Biochemist: How does a small helical binder grip a site made mostly of loops, where histidines and acidic side chains leave little greasy surface? The target is a phosphoesterase from the Microgenomates group.

Its sequence is: MRTLVISDSHGHIANLKHIMGFVKKYDISAVIHAGDWNTIESVKTVLEFGVPLYTVMGNADIDEGMEEYLTLNTKGFDRDFLKIEIDGRKIGIIHKALINDKRFESLDVLISGHYHSKEEKMVDFVKFVRPGAVINGVNFAIYETENNSIEFISEKYD

The starting minibinder, 66 residues long, is: GRAFTYKELEEAVRAYMKKNPKATEDSVVADLEDQIKDFVKKNPEYKKGFTRYIIILDKIVKRLSQ

Modelled complex:
């Protein structure tokens, strides 16, 4: 199963729409967004593509009613830390990851944002991933559950 | 509506870098984004420009780090 992994879109509707255009190409079964949507409108834009969405809030998620909207309209949501299981893979989602957080110990992969750069690293037996920021361009990752792998995809616009 | 100017955002970046000379580009952007979020929370007339401020911050930090 393939999941599309994004974060830090900061209300950039055009980049979100472009990224969601790759759902069919990569046979995406779910979207993970690690927070900093900024606006309910940007969440609605992603939801309109009809793919299950898992998400958390980031520190820029300041729209009135954002927490309620995410609770009611997504496949999975937590304000701080969301733990899900897809195809037996334990996936953690958090906006800002601190390396010594004990909640990560049982995960296969931890997905985070906050920092706008891409990252993939192993800490103990957990893969830490930042997909890169959507606000900076067409930046996303594909997480494949079968082999616990990450592929980074980037396109720059002119 | 009110908006930060490019000059005001650049002054904030320069001040932050002066106080935090070992900060990475990522941490400069992330920390200033947090400060702008807190300001906009208290001053909602600035909310409309928030995405633009983040784009401008990334550009300024990249330019000043060269």

Structural biologist: Polar groups give up water when they are buried, so they need suitable partners in return. Every structure and outcome here comes from a model's prediction of the interface, with nothing measured at the bench. The model cannot confidently place the starting binder on the target. We compare each design with the parent, meaning the best design so far.

Biochemist: What does Leu32→Ile + Ile54→Leu do for the starting binder?

Structural biologist: Computed binding goes up, and this becomes the parent. The binder now has a defined position, with Leu54 on helix 3 resting against the target's His10 and Ile135. Ile32, on helix 2, makes no consistent contact with the target. The swaps come together, so neither can take the credit alone.

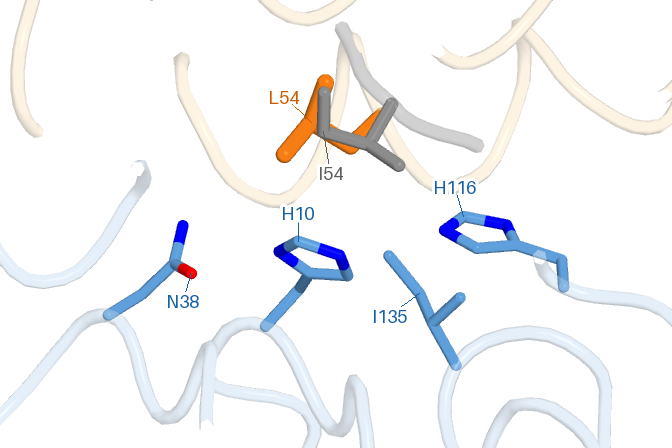
Ile54→Leu, with the old side chain in gray, the new one in orange, and target His10, Asn38, His116 and Ile135 in blue. Dashes in these pictures mark polar contacts in a single prediction; the text counts only contacts that most of the models share.

Biochemist: How about Lys47→Tyr + Asp58→Leu, both on helix 3?

Structural biologist: That design is less likely to bind, by the model. In the parent, Lys47 forms a salt bridge with target Asp63, while Asp58 hydrogen-bonds to target His116 and lies against Asn136. After the swaps there is no reliable placement to inspect. Neither new side chain is charged, so lost polar pairing is a plausible cause.

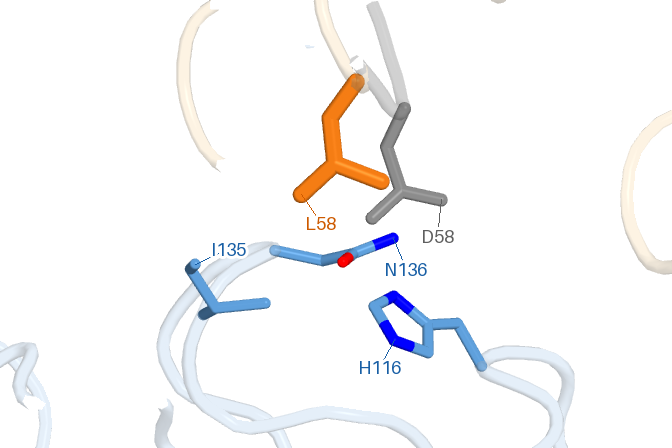
Asp58→Leu beside target His116, Ile135 and Asn136.

Biochemist: And Lys37→Val, on helix 2?

Structural biologist: Computed binding rises sharply, and the swap is carried forward. Lysine leans on target Ile62, whereas valine sits against target Ala60. A compact, nonpolar side chain probably suits that methyl group better than a long, charged one. The gain comes even though the binder's Thr51 loses contact with target Gly11.

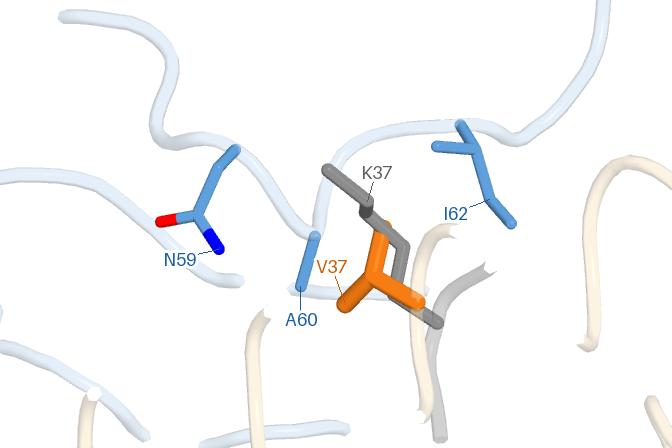
Lys37→Val with target Asn59, Ala60 and Ile62.

Biochemist: What happens with Thr51→Phe, on helix 3?

Structural biologist: It is expected to reduce affinity greatly. Threonine nestles against target His10 and hydrogen-bonds to its backbone. Phenylalanine has no hydroxyl and only grazes His10 and Ile135. Elsewhere, binder Glu33 loses its hydrogen bond to target His116, and binder Phe50 leaves target Asn38, which suggests that the ring disturbs the wider fit.

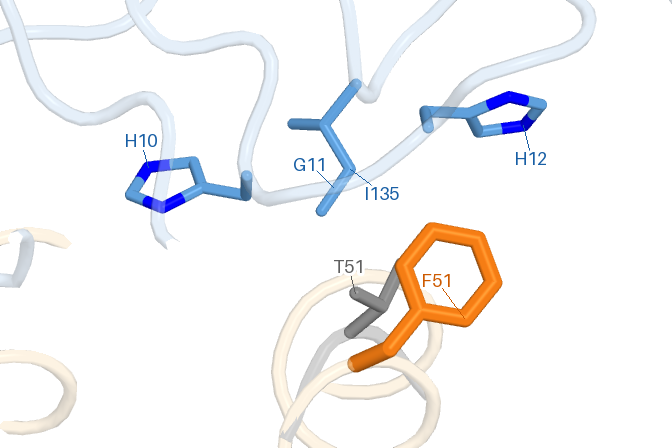
Thr51→Phe near target His10, Gly11, His12 and Ile135.

Biochemist: What about Ala15→Glu + Thr51→Ala?

Structural biologist: Computed binding goes down. Position 15, on helix 1, has no regular target partner either way. Ala51 lacks the hydrogen bond and just brushes target His10 and Ile135. Binder Asp58 gains a hydrogen bond to target Asn136, but Phe50 loses target Ile62. The missing hydroxyl is the likelier cause, though an indirect effect of Glu15 remains possible.

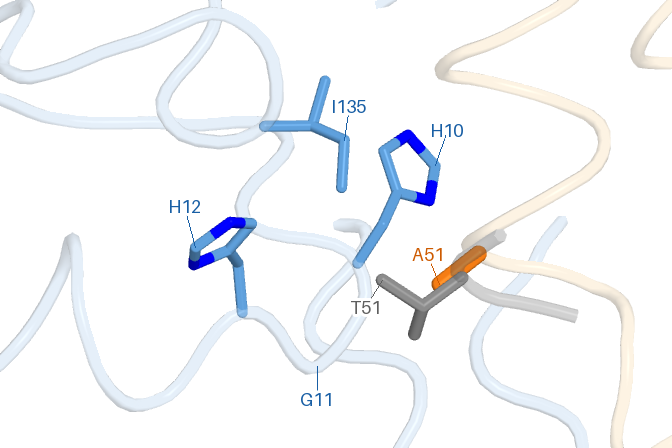
Thr51→Ala with target His10, Gly11, His12 and Ile135.

Biochemist: How does Asp26→Glu fare, on helix 2?

Structural biologist: By the model, it makes binding less likely. Either acid touches the target's Tyr115, hydrogen-bonds to Ser117 and forms a salt bridge with Arg130. Glutamate, however, misses aspartate's hydrogen bond to the Ser117 backbone, and binder Asp58 slips off target Asn136. The extra methylene seems to preserve the charge pairing while spoiling the finer geometry.

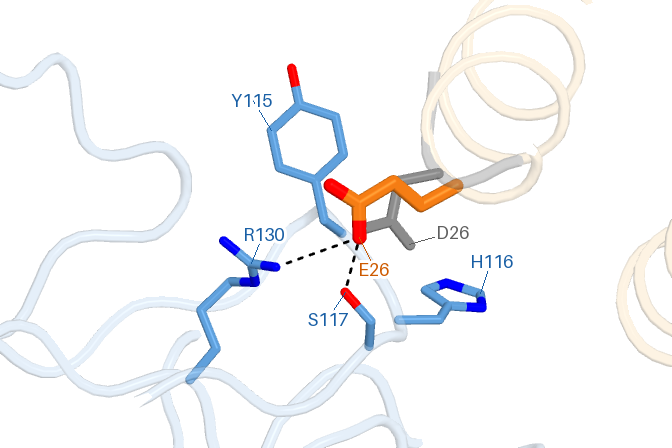
Asp26→Glu among target Tyr115, His116, Ser117 and Arg130.

Biochemist: And Lys59→Ser, on helix 3?

Structural biologist: Computed binding is about the same, so the parent stays. Neither side chain keeps a contact with the target, which probably explains the indifference. Binder Lys47 gains some packing against target Asp63, without evident benefit.

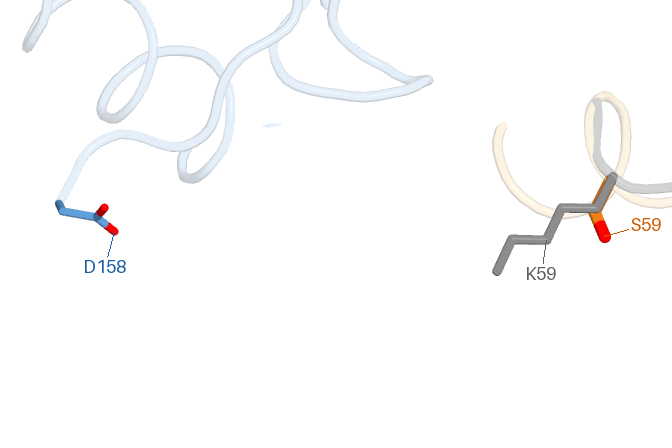
Lys59→Ser, shown with target Asp158.

Biochemist: What comes of Asp26→Glu + Glu33→Phe, both on helix 2?

Structural biologist: The design is far less likely to bind, by the model, which no longer settles on a placement. The parent's Glu33 hydrogen-bonds to target His10 and His116, although it lies near the like charges of target Asp8 and Asp36. Phenylalanine cannot make those bonds. Asp26→Glu is unfavorable alone, and losing Glu33 probably adds to the damage.

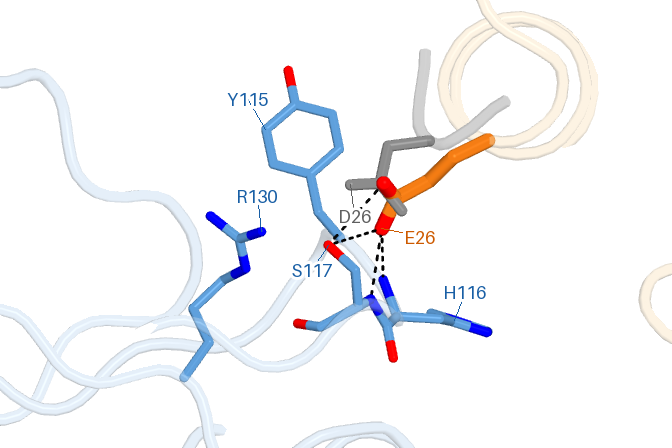
Asp26→Glu beside target Tyr115, His116, Ser117 and Arg130.

Biochemist: And Glu33→Phe + Lys59→Glu?

Structural biologist: Computed binding falls steeply. Phe33 lies against target His10 and Ala60, but the histidine hydrogen bonds are gone. Binder Leu54 picks up target His116 and Ile135, while Val29 loses target His116 and Asp58 loses target Asn136. Position 59 still has no stable partner, so I suspect position 33. Its hydrogen bonds appear to outweigh any repulsion from the nearby aspartates.

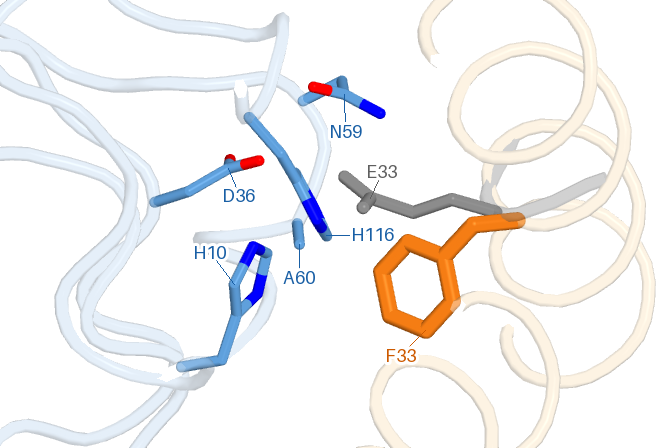
Glu33→Phe with target His10, Asp36, Asn59, Ala60 and His116.

Biochemist: What does Ala30→Val + Ile55→Thr do?

Structural biologist: The pair is expected to reduce affinity. On helix 2, valine meets target His114 and Tyr115 just as alanine does. On helix 3, Ile55 rests on target Ile135, whereas the smaller, more polar threonine only skims it and His12. Binder Thr51 gains contact with target Gly11 and His12. Crowding at 30 or poorer nonpolar packing at 55 could be responsible.

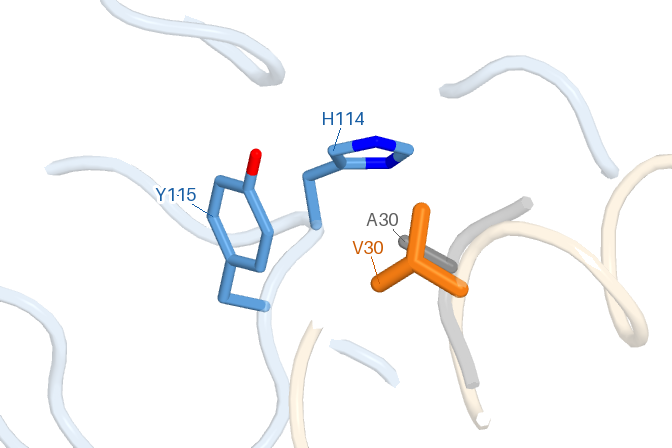
Ala30→Val next to target His114 and Tyr115.

Biochemist: How about Leu54→Phe + Lys59→Arg?

Structural biologist: Predicted affinity is essentially unchanged, and the parent stands. Phe54 keeps leucine's contact with target His10 and adds Ala60, while Arg59 finds no lasting partner. Binder Asp26 gains a hydrogen bond to the backbone of target His116, and Val37 and Thr51 reach target Asn59 and Gly11, respectively. However, binder Glu33 and Thr51 lose their hydrogen bonds to His10, and Thr51 no longer rests on it. Gains and losses may cancel.

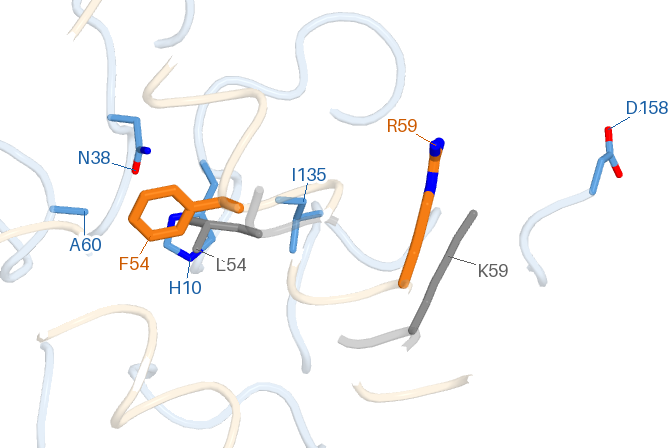
Leu54→Phe + Lys59→Arg with target His10, Asn38, Ala60, Ile135 and Asp158.

Biochemist: And Phe50→Leu + Leu54→Ile, both on helix 3?

Structural biologist: This design is more likely to bind, by the model, and becomes the parent. Ile54, the starting residue, touches target His10 and Ile135, where the outgoing parent's leucine reaches only His10. Leu50 merely brushes target Asn38 and Ile62, which Phe50 lies against, and binder Lys47 adds packing with target Asp63. Helix 3 may seat better overall, but I cannot assign that to either swap.

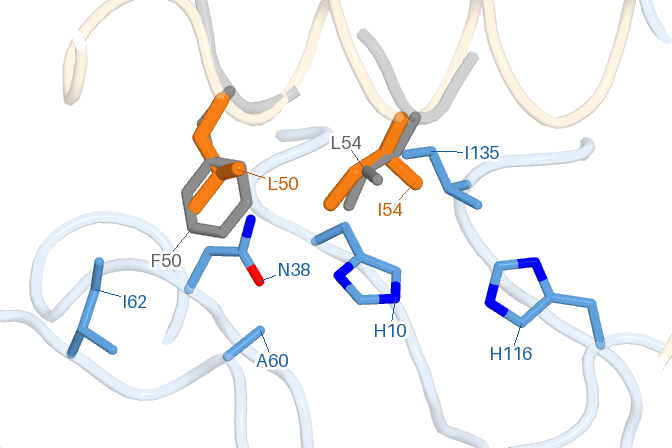
Phe50→Leu + Leu54→Ile with target His10, Asn38, Ala60, Ile62, His116 and Ile135.

Biochemist: What is the effect of Asp26→Met?

Structural biologist: Computed binding drops. Methionine still lies against the target's Tyr115, but gives up the salt bridge to Arg130 and the hydrogen bonds to Ser117 and to the backbone of His116 and Ser117. Taken with the glutamate result, this suggests that both charge and length matter here.

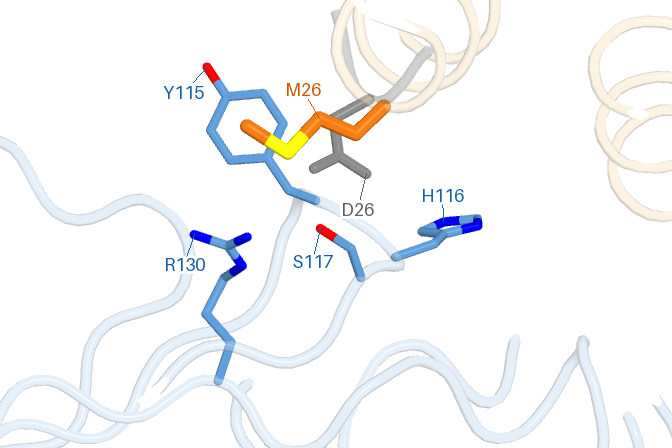
Asp26→Met among target Tyr115, His116, Ser117 and Arg130.

Biochemist: What about Asp38→Ala + Ile55→Leu?

Structural biologist: The model finds it about as likely to bind as the parent, which stays. Position 38, on helix 2, has no persistent target contact with either residue. Leucine takes over isoleucine's contact with target Ile135, so position 55 seems to accept either branching pattern in a nonpolar side chain of this size.

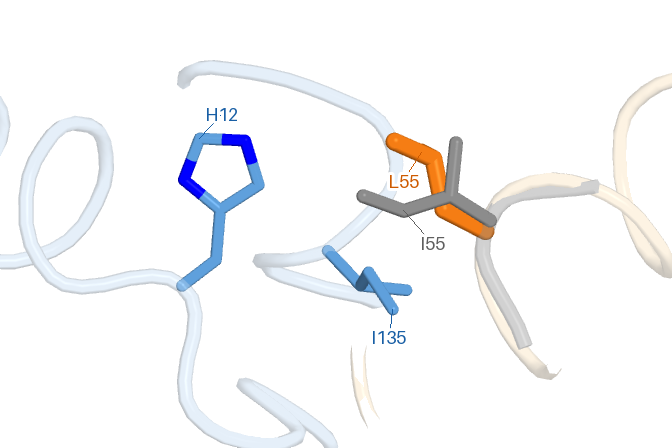
Ile55→Leu beside target His12 and Ile135.

Biochemist: And Ala30→Ile?

Structural biologist: That swap is expected to reduce affinity. Isoleucine touches target His114 and Tyr115, as alanine does, so the contacts alone do not explain it. Space against those rings may be limited, which would also fit the design containing Val30.

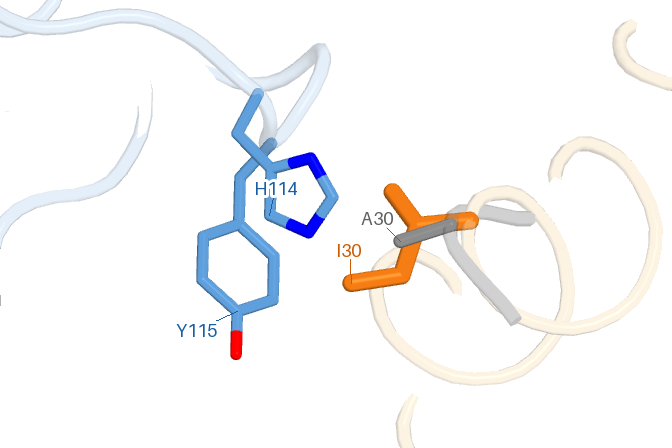
Ala30→Ile next to target His114 and Tyr115.

Biochemist: How does Val29→Ile do, on helix 2?

Structural biologist: Computed binding holds level, and the parent is kept. Both side chains rest on target His116, so there appears to be room for the extra carbon. Binder Ile55 gains contact with target His12, and Asp58 a hydrogen bond to target Asn136, with no clear advantage.

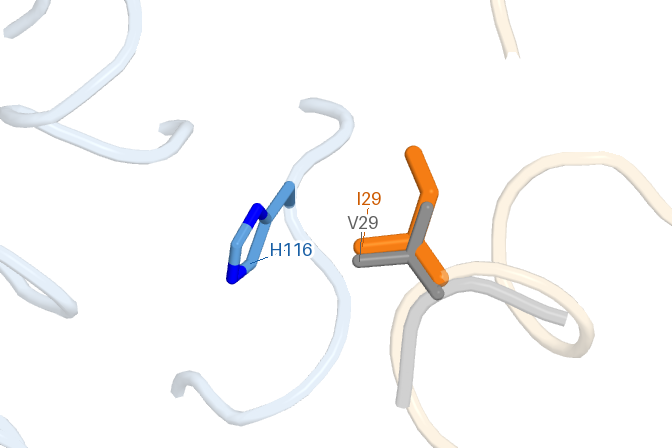
Val29→Ile with target His116.

Biochemist: What happens with Asp26→Glu + Ile55→Lys?

Structural biologist: Binding becomes less likely, by the model. Glu26 retains the target's Tyr115, Ser117 and Arg130 as partners but loses the backbone hydrogen bonds to His116 and Ser117. Lys55 stays against target Ile135 and adds a hydrogen bond to His12, while binder Asp58 gains one to target Asn136. Glutamate could account for the decline, as it does alone, leaving lysine's effect unclear.

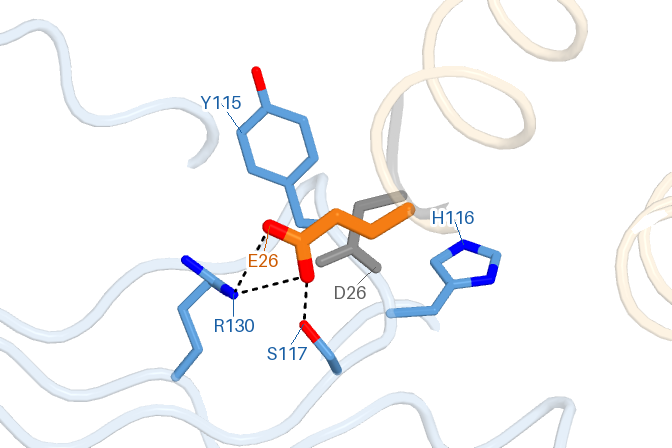
Asp26→Glu near target Tyr115, His116, Ser117 and Arg130.

Biochemist: And Thr51→Leu + Ile54→Leu?

Structural biologist: Computed binding goes down. Leu51 lies against target Gly11, His12 and Ile135, giving up threonine's packing and backbone hydrogen bond at His10. Leu54 keeps target His10 but loses Ile135. Either swap could contribute, although every design that removes the hydroxyl at 51 falls behind its parent.

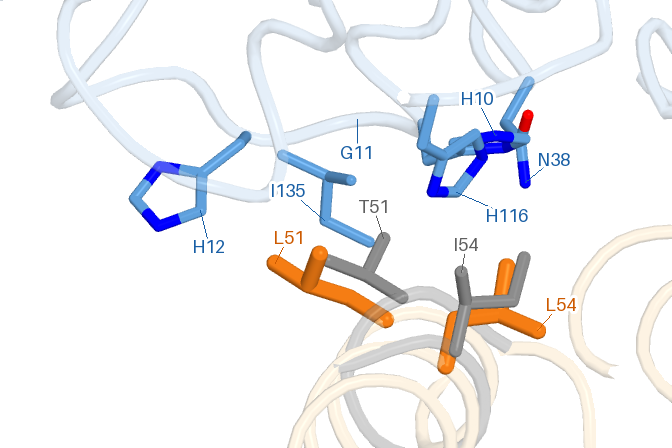
Thr51→Leu + Ile54→Leu with target His10, Gly11, His12, Asn38, His116 and Ile135.

Biochemist: Which design ranks highest overall?

Structural biologist: The one carrying Leu32→Ile + Lys37→Val + Phe50→Leu, with position 54 back at isoleucine. By the model, it is far more likely to bind than the start, and its interface is predicted with confidence.

Its sequence is: GRAFTYKELEEAVRAYMKKNPKATEDSVVADIEDQIVDFVKKNPEYKKGLTRYIIILDKIVKRLSQ

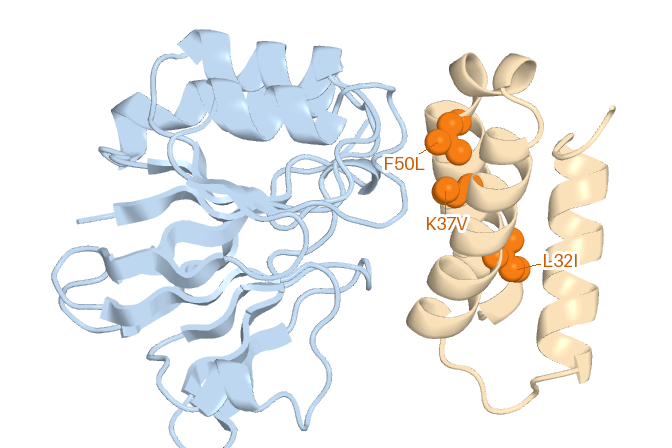
The whole final complex, with the target in pale blue, the binder in pale orange and side chains that differ from the start as orange spheres.

Biochemist: So what does this target want from a binder?

Structural biologist: The predictions favor well-placed polar groups on helices 2 and 3. Position 26 prefers aspartate, a short acid that meets the target's Arg130, Ser117 and nearby backbone. Glu33 links target His10 and His116, and Thr51 offers a small hydroxyl-bearing side chain to the His10 backbone. Lys47 and Asp58 pair with target Asp63 and His116, though they are only swapped together. Asp34 hydrogen-bonds to target Asn59 and Lys41 touches target Ile62, but neither is varied.

Around these, the predictions favor modest aliphatic side chains: valine or isoleucine at 29 against target His116, alanine at 30 against target His114 and Tyr115, and valine at 37 against target Ala60. Ile54, with isoleucine or leucine at 55, covers target Ile135. Positions 38 and 59 appear tolerant. The model's results argue against lengthening or neutralizing Asp26, adding bulk at 30, placing lysine at 37, and trading the hydrogen bonds at 33 or 51 for hydrophobic surface.